User: The target is the bacterial divalent-cation tolerance protein CutA: MKNNVKSDGDEKNALVAFSTTGNIDDARKIARELINRRLVACVNIIPQIESVYSWENEVCHDNEVLLVFKTTREHTDTLKKIVPEIHPYEVPELIFLPVVDGAPAYLQWVCKVTEK

The starting nanobody, numbered sequentially along its chain, is: QVQLVESGGGLVQAGGSLRLSCAASGRIDSSYSMGWFRQAPGKEREIVGAIAGYSGRTYYADSVRGRVTISRDYAQNTVYLQMNSLKPEDTAVYYCAAYKVPPKSPKFDEDSYVYWGQGTQVTVSS

Co-folded model of the target and the binder:
């Protein structure tokens, strides 16, 4: 019988990550690619956001699509490589936030589906 | 002010090779996409290829794919165009061009180039 070793921090290894695209078709393509590679468990796609930012000393406004990834710390280095490669932007957003707590079954699912 | 100065043009026989250089001055750094364009007499200026500022990804026009290589030396603030297997059809004035890449822009946008060099003549004899 194998030990079902719950590694310290399996559930605490979960991360939320953000990215944005200029249209929903690009968001869907990125989501499918990352799920197929098992680099994320889930991608929430928010089809309409406004982005306000500074560029060349002016305030700019864009309509964008927000992607919210559910992933784990194990995949951060790979995501930092793959997302810029498949993303349409030259400098895509990819930031990670730690999940400090959550429903145990959900966090376990996130870790399970992103296992190799 | 941003200045771009091309060099390395000249006369070369068909089948030969030539390396063009573009020295950049001013505020051009790794956030700039650098490109090479050419214009033959009586023709529209066309892209030859480009190198992205942040990612370093390269793009080449179909007419030159496999025969040219763009490289960039950040320490010398210089971009190079290596051209091999030159043909008489490659005869043109070659221009170096640059633009600062907005973070949310496409990886390549040939219509965004705003800084231009004076050009260098390349003549390929048959």
């Amino acid at each position: 019988m194998k030990n079902n070793v719950k590694s310290d921090g399996d559930e605490k290894n979960a991360l939320v990550a953000f990215s944005t695209t200029g249209n929903i078709d690009d968001a869907r393509k990125i989501a499918r690619e990352l799920i197929n590679r098992r680099l994320v468990a889930c991608v929430n796609i928010i089809p309409q956001i406004e982005s306000v930012y500074s560029w060349e000393n002016e305030v700019c406004h864009d309509n964008e699509v927000l992607l919210v990834f559910k992933t784990t710390r194990e995949h951060t280095d790979t995501l930092k490589k793959i997302v810029p490669e498949i993303h349409p932007y030259e400098v895509p957003e990819l930031i990670f936030l730690p999940v400090v707590d959550g429903a145990p079954a959900y966090l376990q699912w996130v870790c399970k589906v992103t296992e190799k | 002010q941003v200045q771009l100065v091309e060099s390395g043009g000249g006369l070369v026989q068909a089948g030969g090779s030539l390396r063009l250089s573009c020295a950049a001055s001013g505020r051009i750094d790794s956030s700039y996409s650098m490109g090479w364009f050419r214009q033959a007499p009586g023709k529209e200026r066309e892209i030859v290829g480009a190198i992205a500022g942040y990612s370093g990804r390269t793009y080449y026009a179909d007419s030159v794919r496999g025969r040219v290589t763009i490289s960039r030396d950040y320490a010398q603030n210089t971009v190079y165009l290596q051209m091999n297997s030159l043909k008489p059809e490659d005869t043109a004035v070659y221009y170096c061009a640059a633009y600062k890449v907005p973070p949310k822009s496409p990886k390549f946008d040939e219509d965004s180039y705003v800084y231009w060099g004076q050009g260098t003549q390349v003549t390929v004899s048959s």

Advisor: All structures and outcomes here come from computational predictions of the binding interface, not from measurement.

User: Up, down, or flat: binding after P102V?

Advisor: Flat, by prediction. Valine frees the backbone from proline's ring at this CDR3 position, but neither version has a reliable placement on the target, so there are no contacts to compare. The starting nanobody remains the parent sequence.

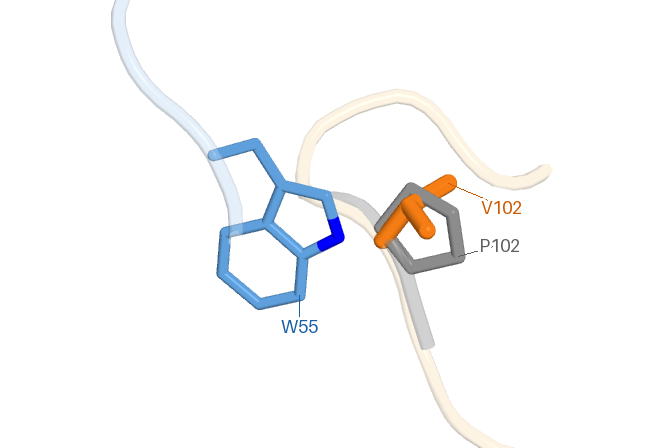
P102V with target W55, showing the old side chain in gray, the new one in orange and the target's residues in blue. Here and below, any dashes link polar atoms that lie close in one sampled model; some don't hold up in repeat predictions, and the text doesn't count them.

User: Does P103G make this nanobody a better binder?

Advisor: No, it is predicted to be a worse one. Glycine may make CDR3 too flexible, although the binding mode is uncertain before and after. P103 stays.

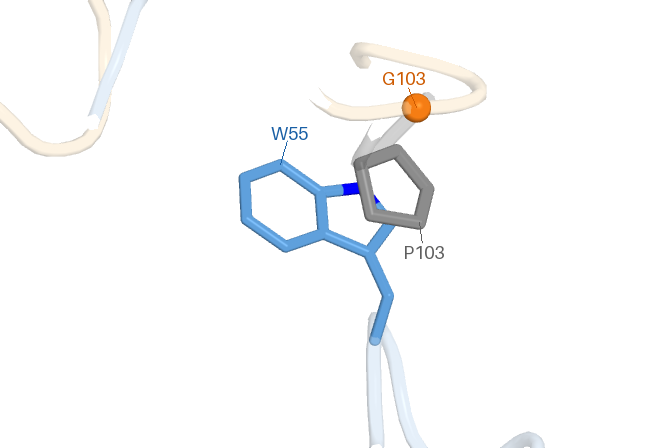
P103G with target W55, the old binder laid onto the new pose.

User: How does G53R+S55G+P103L affect recognition of the target?

Advisor: Predicted recognition suffers. The design adds charge and moves a glycine in CDR2 while replacing a CDR3 proline. No trustworthy complex emerges to explain the loss, and none of the substitutions is kept.

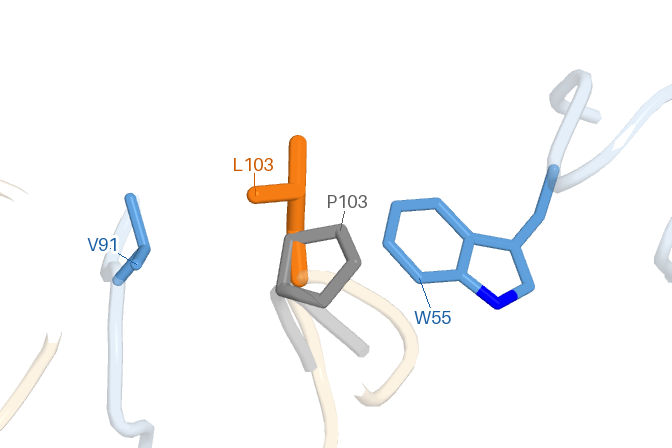
P103L with target W55 and V91.

User: Say we put Y54W into the binder. Gain, loss, or no real change in binding?

Advisor: No real change is expected. A larger aromatic ring in CDR2 leaves the docking just as uncertain, and the parent sequence keeps Y54.

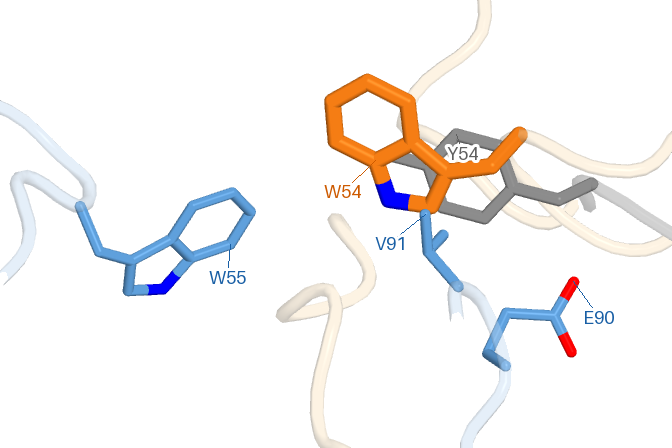
Y54W with target W55, E90 and V91.

User: What happens to binding when the binder carries S55N+K107N?

Advisor: Binding is predicted to deteriorate. Asparagine replaces a small CDR2 serine and a positively charged CDR3 lysine. Without a dependable pose the cause is unclear, and both substitutions are dropped.

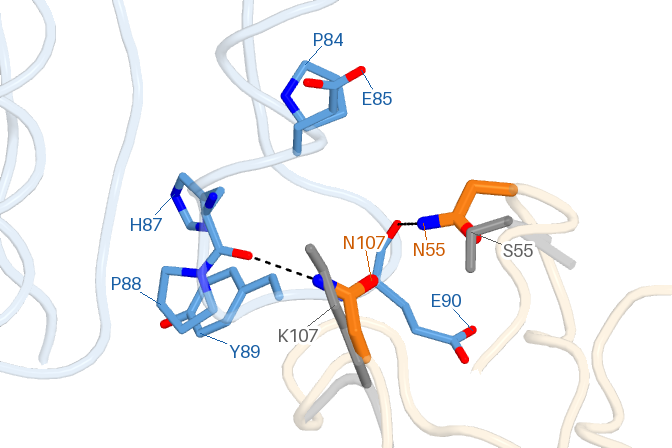
S55N+K107N with target P84, E85, H87, P88, Y89 and E90.

User: Judge the P102R variant: does binding drop?

Advisor: No, predicted binding climbs, and the nanobody now has a well-defined pose. In CDR3, R102 hydrogen-bonds to target Y53, lies against target W55 and forms a salt bridge with target D62. Since valine makes no difference here, the benefit probably comes from arginine's reach and flat, charged tip rather than from removing proline. This design becomes the parent sequence.

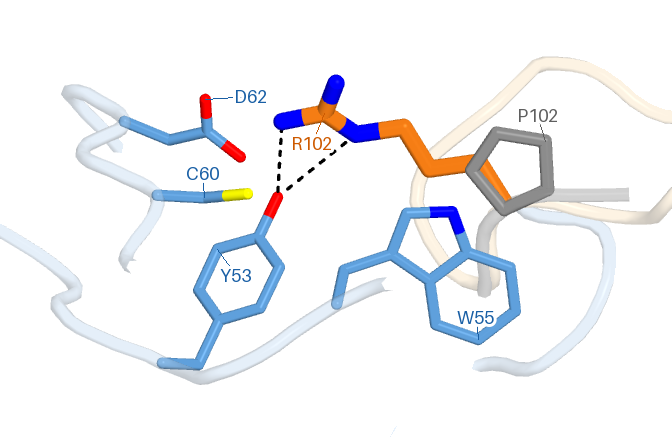
P102R with target Y53, W55, C60 and D62.

User: Up, down, or flat: binding after S105A?

Advisor: Up, in the prediction. Serine and alanine make the same backbone-to-backbone hydrogen bond from CDR3 to target E90, while binder Y99 now also rests against that glutamate. Losing the hydroxyl may let the loop settle more favorably. S105A is carried forward.

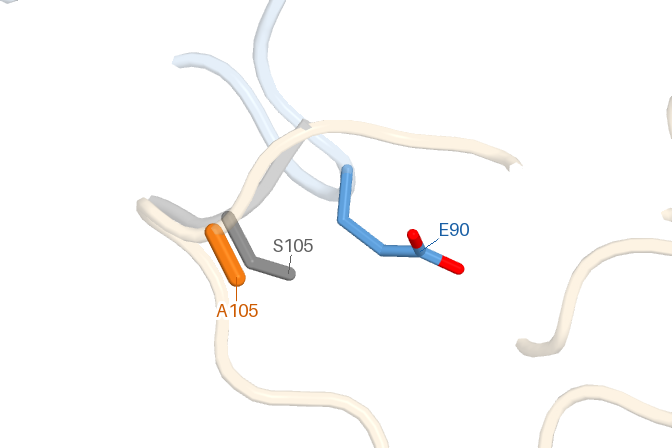
S105A with target E90.

User: Does P103Y make it a better binder?

Advisor: No, a far worse one by prediction. In the parent sequence, P103 nestles against target V91 and shares a backbone hydrogen bond with it. With tyrosine, the complex is no longer reliably placed. Glycine also does worse here, suggesting that proline's compact, rigid ring suits the site. P103 stays.

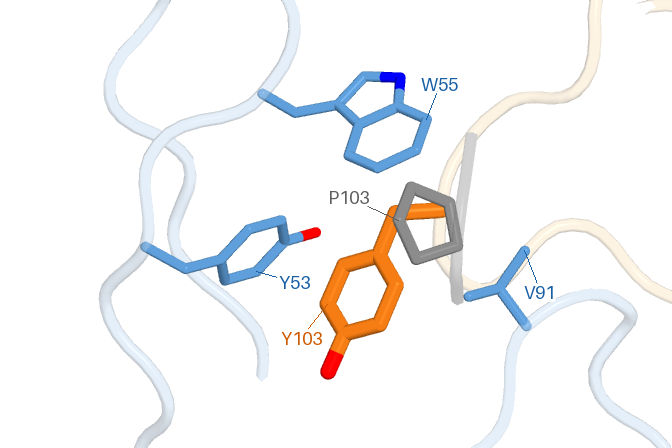
P103Y with target Y53, W55 and V91.

User: What is the effect of R102M+P103F+A105W on recognition?

Advisor: Modelled recognition suffers badly. In the parent sequence these CDR3 residues meet target W55, V91 and the E90 backbone, respectively, and the new design has no convincing pose. Crowding by the large rings is plausible, but no single substitution can be blamed. All are discarded.

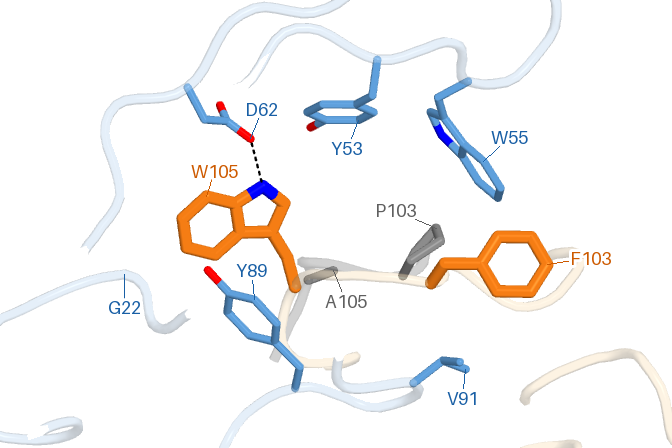
P103F+A105W with target G22, Y53, W55, D62, Y89 and V91.

User: Say we introduce Y99F+K104T. Gain, loss, or no real change?

Advisor: A large predicted loss. In CDR3, Y99 hydrogen-bonds to target E90, while K104 lies along target Y53 and Y89 and forms a salt bridge with target E64. Phenylalanine lacks the hydroxyl, and threonine lacks lysine's length and charge. Either could explain why the pose becomes uncertain. The parent sequence stands.

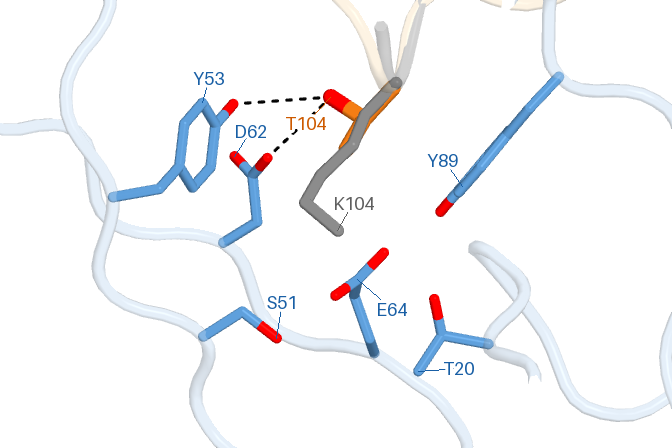
K104T with target T20, S51, Y53, D62, E64 and Y89.

User: What happens to binding with R57L+Y99H+P106K?

Advisor: Binding is expected to improve. In CDR2, R57 contacts target E85, whereas leucine also covers target P84, a natural partner for a nonpolar side chain. In CDR3, H99 keeps the hydrogen bond to target E90 without tyrosine's packing, and K106, like the proline, only grazes target P88 and E90. The individual contributions cannot be separated, and all three enter the parent sequence.

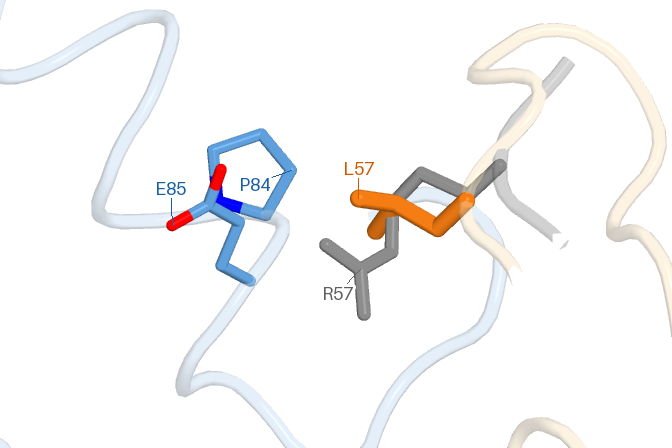
R57L with target P84 and E85.

User: Judge the Y54H variant: does binding drop?

Advisor: Yes, computed binding drops. Y54 in CDR2 sits against target V91, which histidine hardly reaches. The smaller, more polar ring probably covers that hydrophobic side chain less well, so Y54 stays.

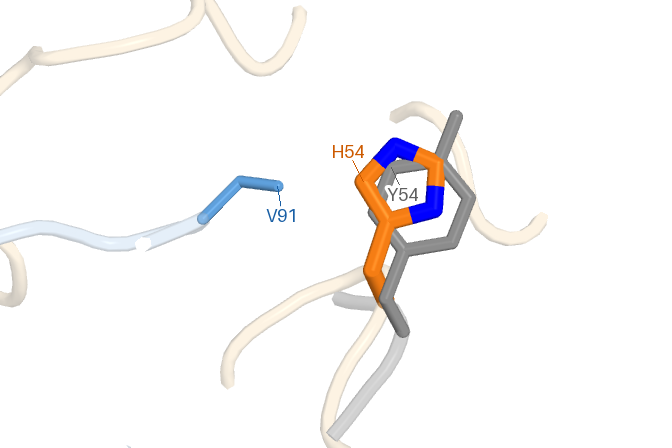
Y54H with target V91.

User: Up, down, or flat: binding after H99G+V101I+K104L?

Advisor: Sharply down, by prediction. Glycine gives up H99's hydrogen bond to target E90. I101 still touches E90 but loses valine's backbone hydrogen bond to target W55. L104 keeps contact with target Y53 and Y89 without lysine's salt bridge to target E64. Binder K107 also stops packing against E90. The damage may be cumulative across CDR3, and nothing is kept.

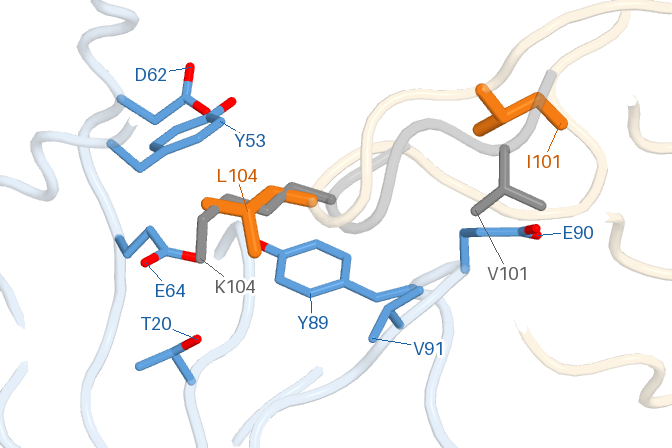
V101I+K104L with target T20, Y53, D62, E64, Y89, E90 and V91.

User: Does Y54F make it a better binder?

Advisor: No, it is predicted to be about the same. Phenylalanine meets target V91 as tyrosine does. Together with the histidine result, this suggests that the six-membered ring matters more than the hydroxyl. The parent sequence retains Y54.

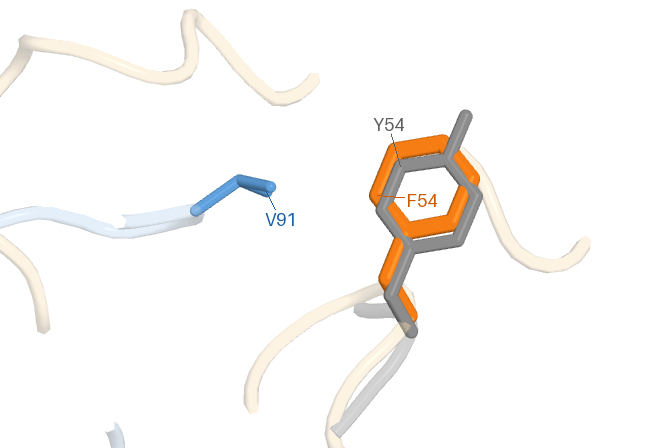
Y54F with target V91.

User: How does K104I+K106Y affect recognition?

Advisor: Predicted recognition improves. In CDR3, I104 loses the salt bridge to target E64 but stays against target Y53 and Y89 and adds target D62. Y106 rests on target P88 and Y89, where lysine only brushes the surface. Elsewhere, binder A52 gains contact with target E90, binder V101 meets target V91, and binder R102 regains a hydrogen bond to target Y53. Better nonpolar packing may outweigh the lost charge pair, though neither substitution is tested alone. Both are kept.

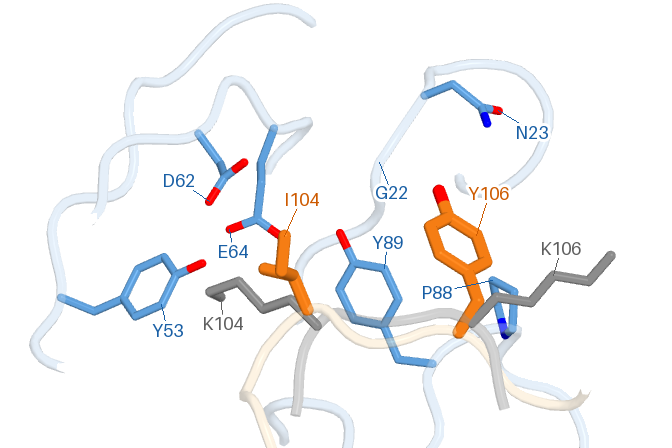
K104I+K106Y with target G22, N23, Y53, D62, E64, P88 and Y89.

User: Which design is best overall?

Advisor: That last one, which carries R57L+Y99H+P102R+K104I+S105A+P106Y relative to the start. It has a confidently modelled interface and is predicted to bind far better than the starting nanobody.

Its sequence is: QVQLVESGGGLVQAGGSLRLSCAASGRIDSSYSMGWFRQAPGKEREIVGAIAGYSGLTYYADSVRGRVTISRDYAQNTVYLQMNSLKPEDTAVYYCAAHKVRPIAYKFDEDSYVYWGQGTQVTVSS

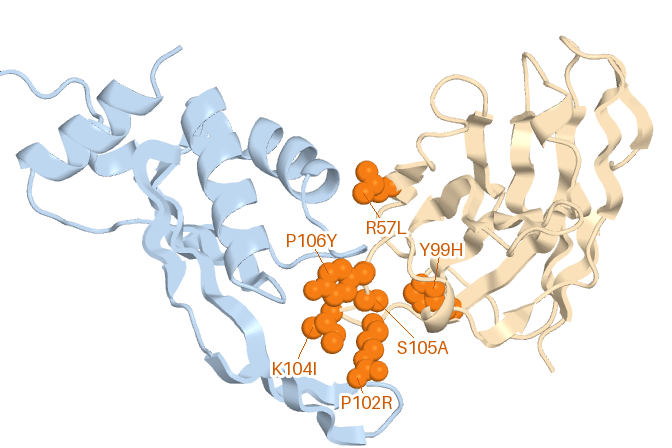
The whole final complex, with the target pale blue, the binder pale orange and the side chains that differ from the start as orange spheres.

User: What does this target want from a binder?

Advisor: The predictions favor an interface carried by CDR3 positions 99 to 107, with hydrogen-bond donors gathered around target E90. Binder S33, Y59 and H99 supply them, as does the backbone of the small A105. Binder K107 hydrogen-bonds to the target backbone at P84, E85, H87 and P88.

Around target Y53, W55 and Y89, they favor arginine at binder position 102, proline at 103, and isoleucine at 104 together with tyrosine at 106, while binder V101 bonds through its backbone to W55. In CDR2 they favor tyrosine or phenylalanine at 54 and, less certainly, leucine at 57 against target P84.

They disfavor glycine or bulky aromatics at binder position 103, histidine at 54, and combinations that remove the hydrogen-bonding side chain at 99. A salt bridge to target E64 appears dispensable when the surrounding packing improves and the hydrogen bonds to target E90 remain.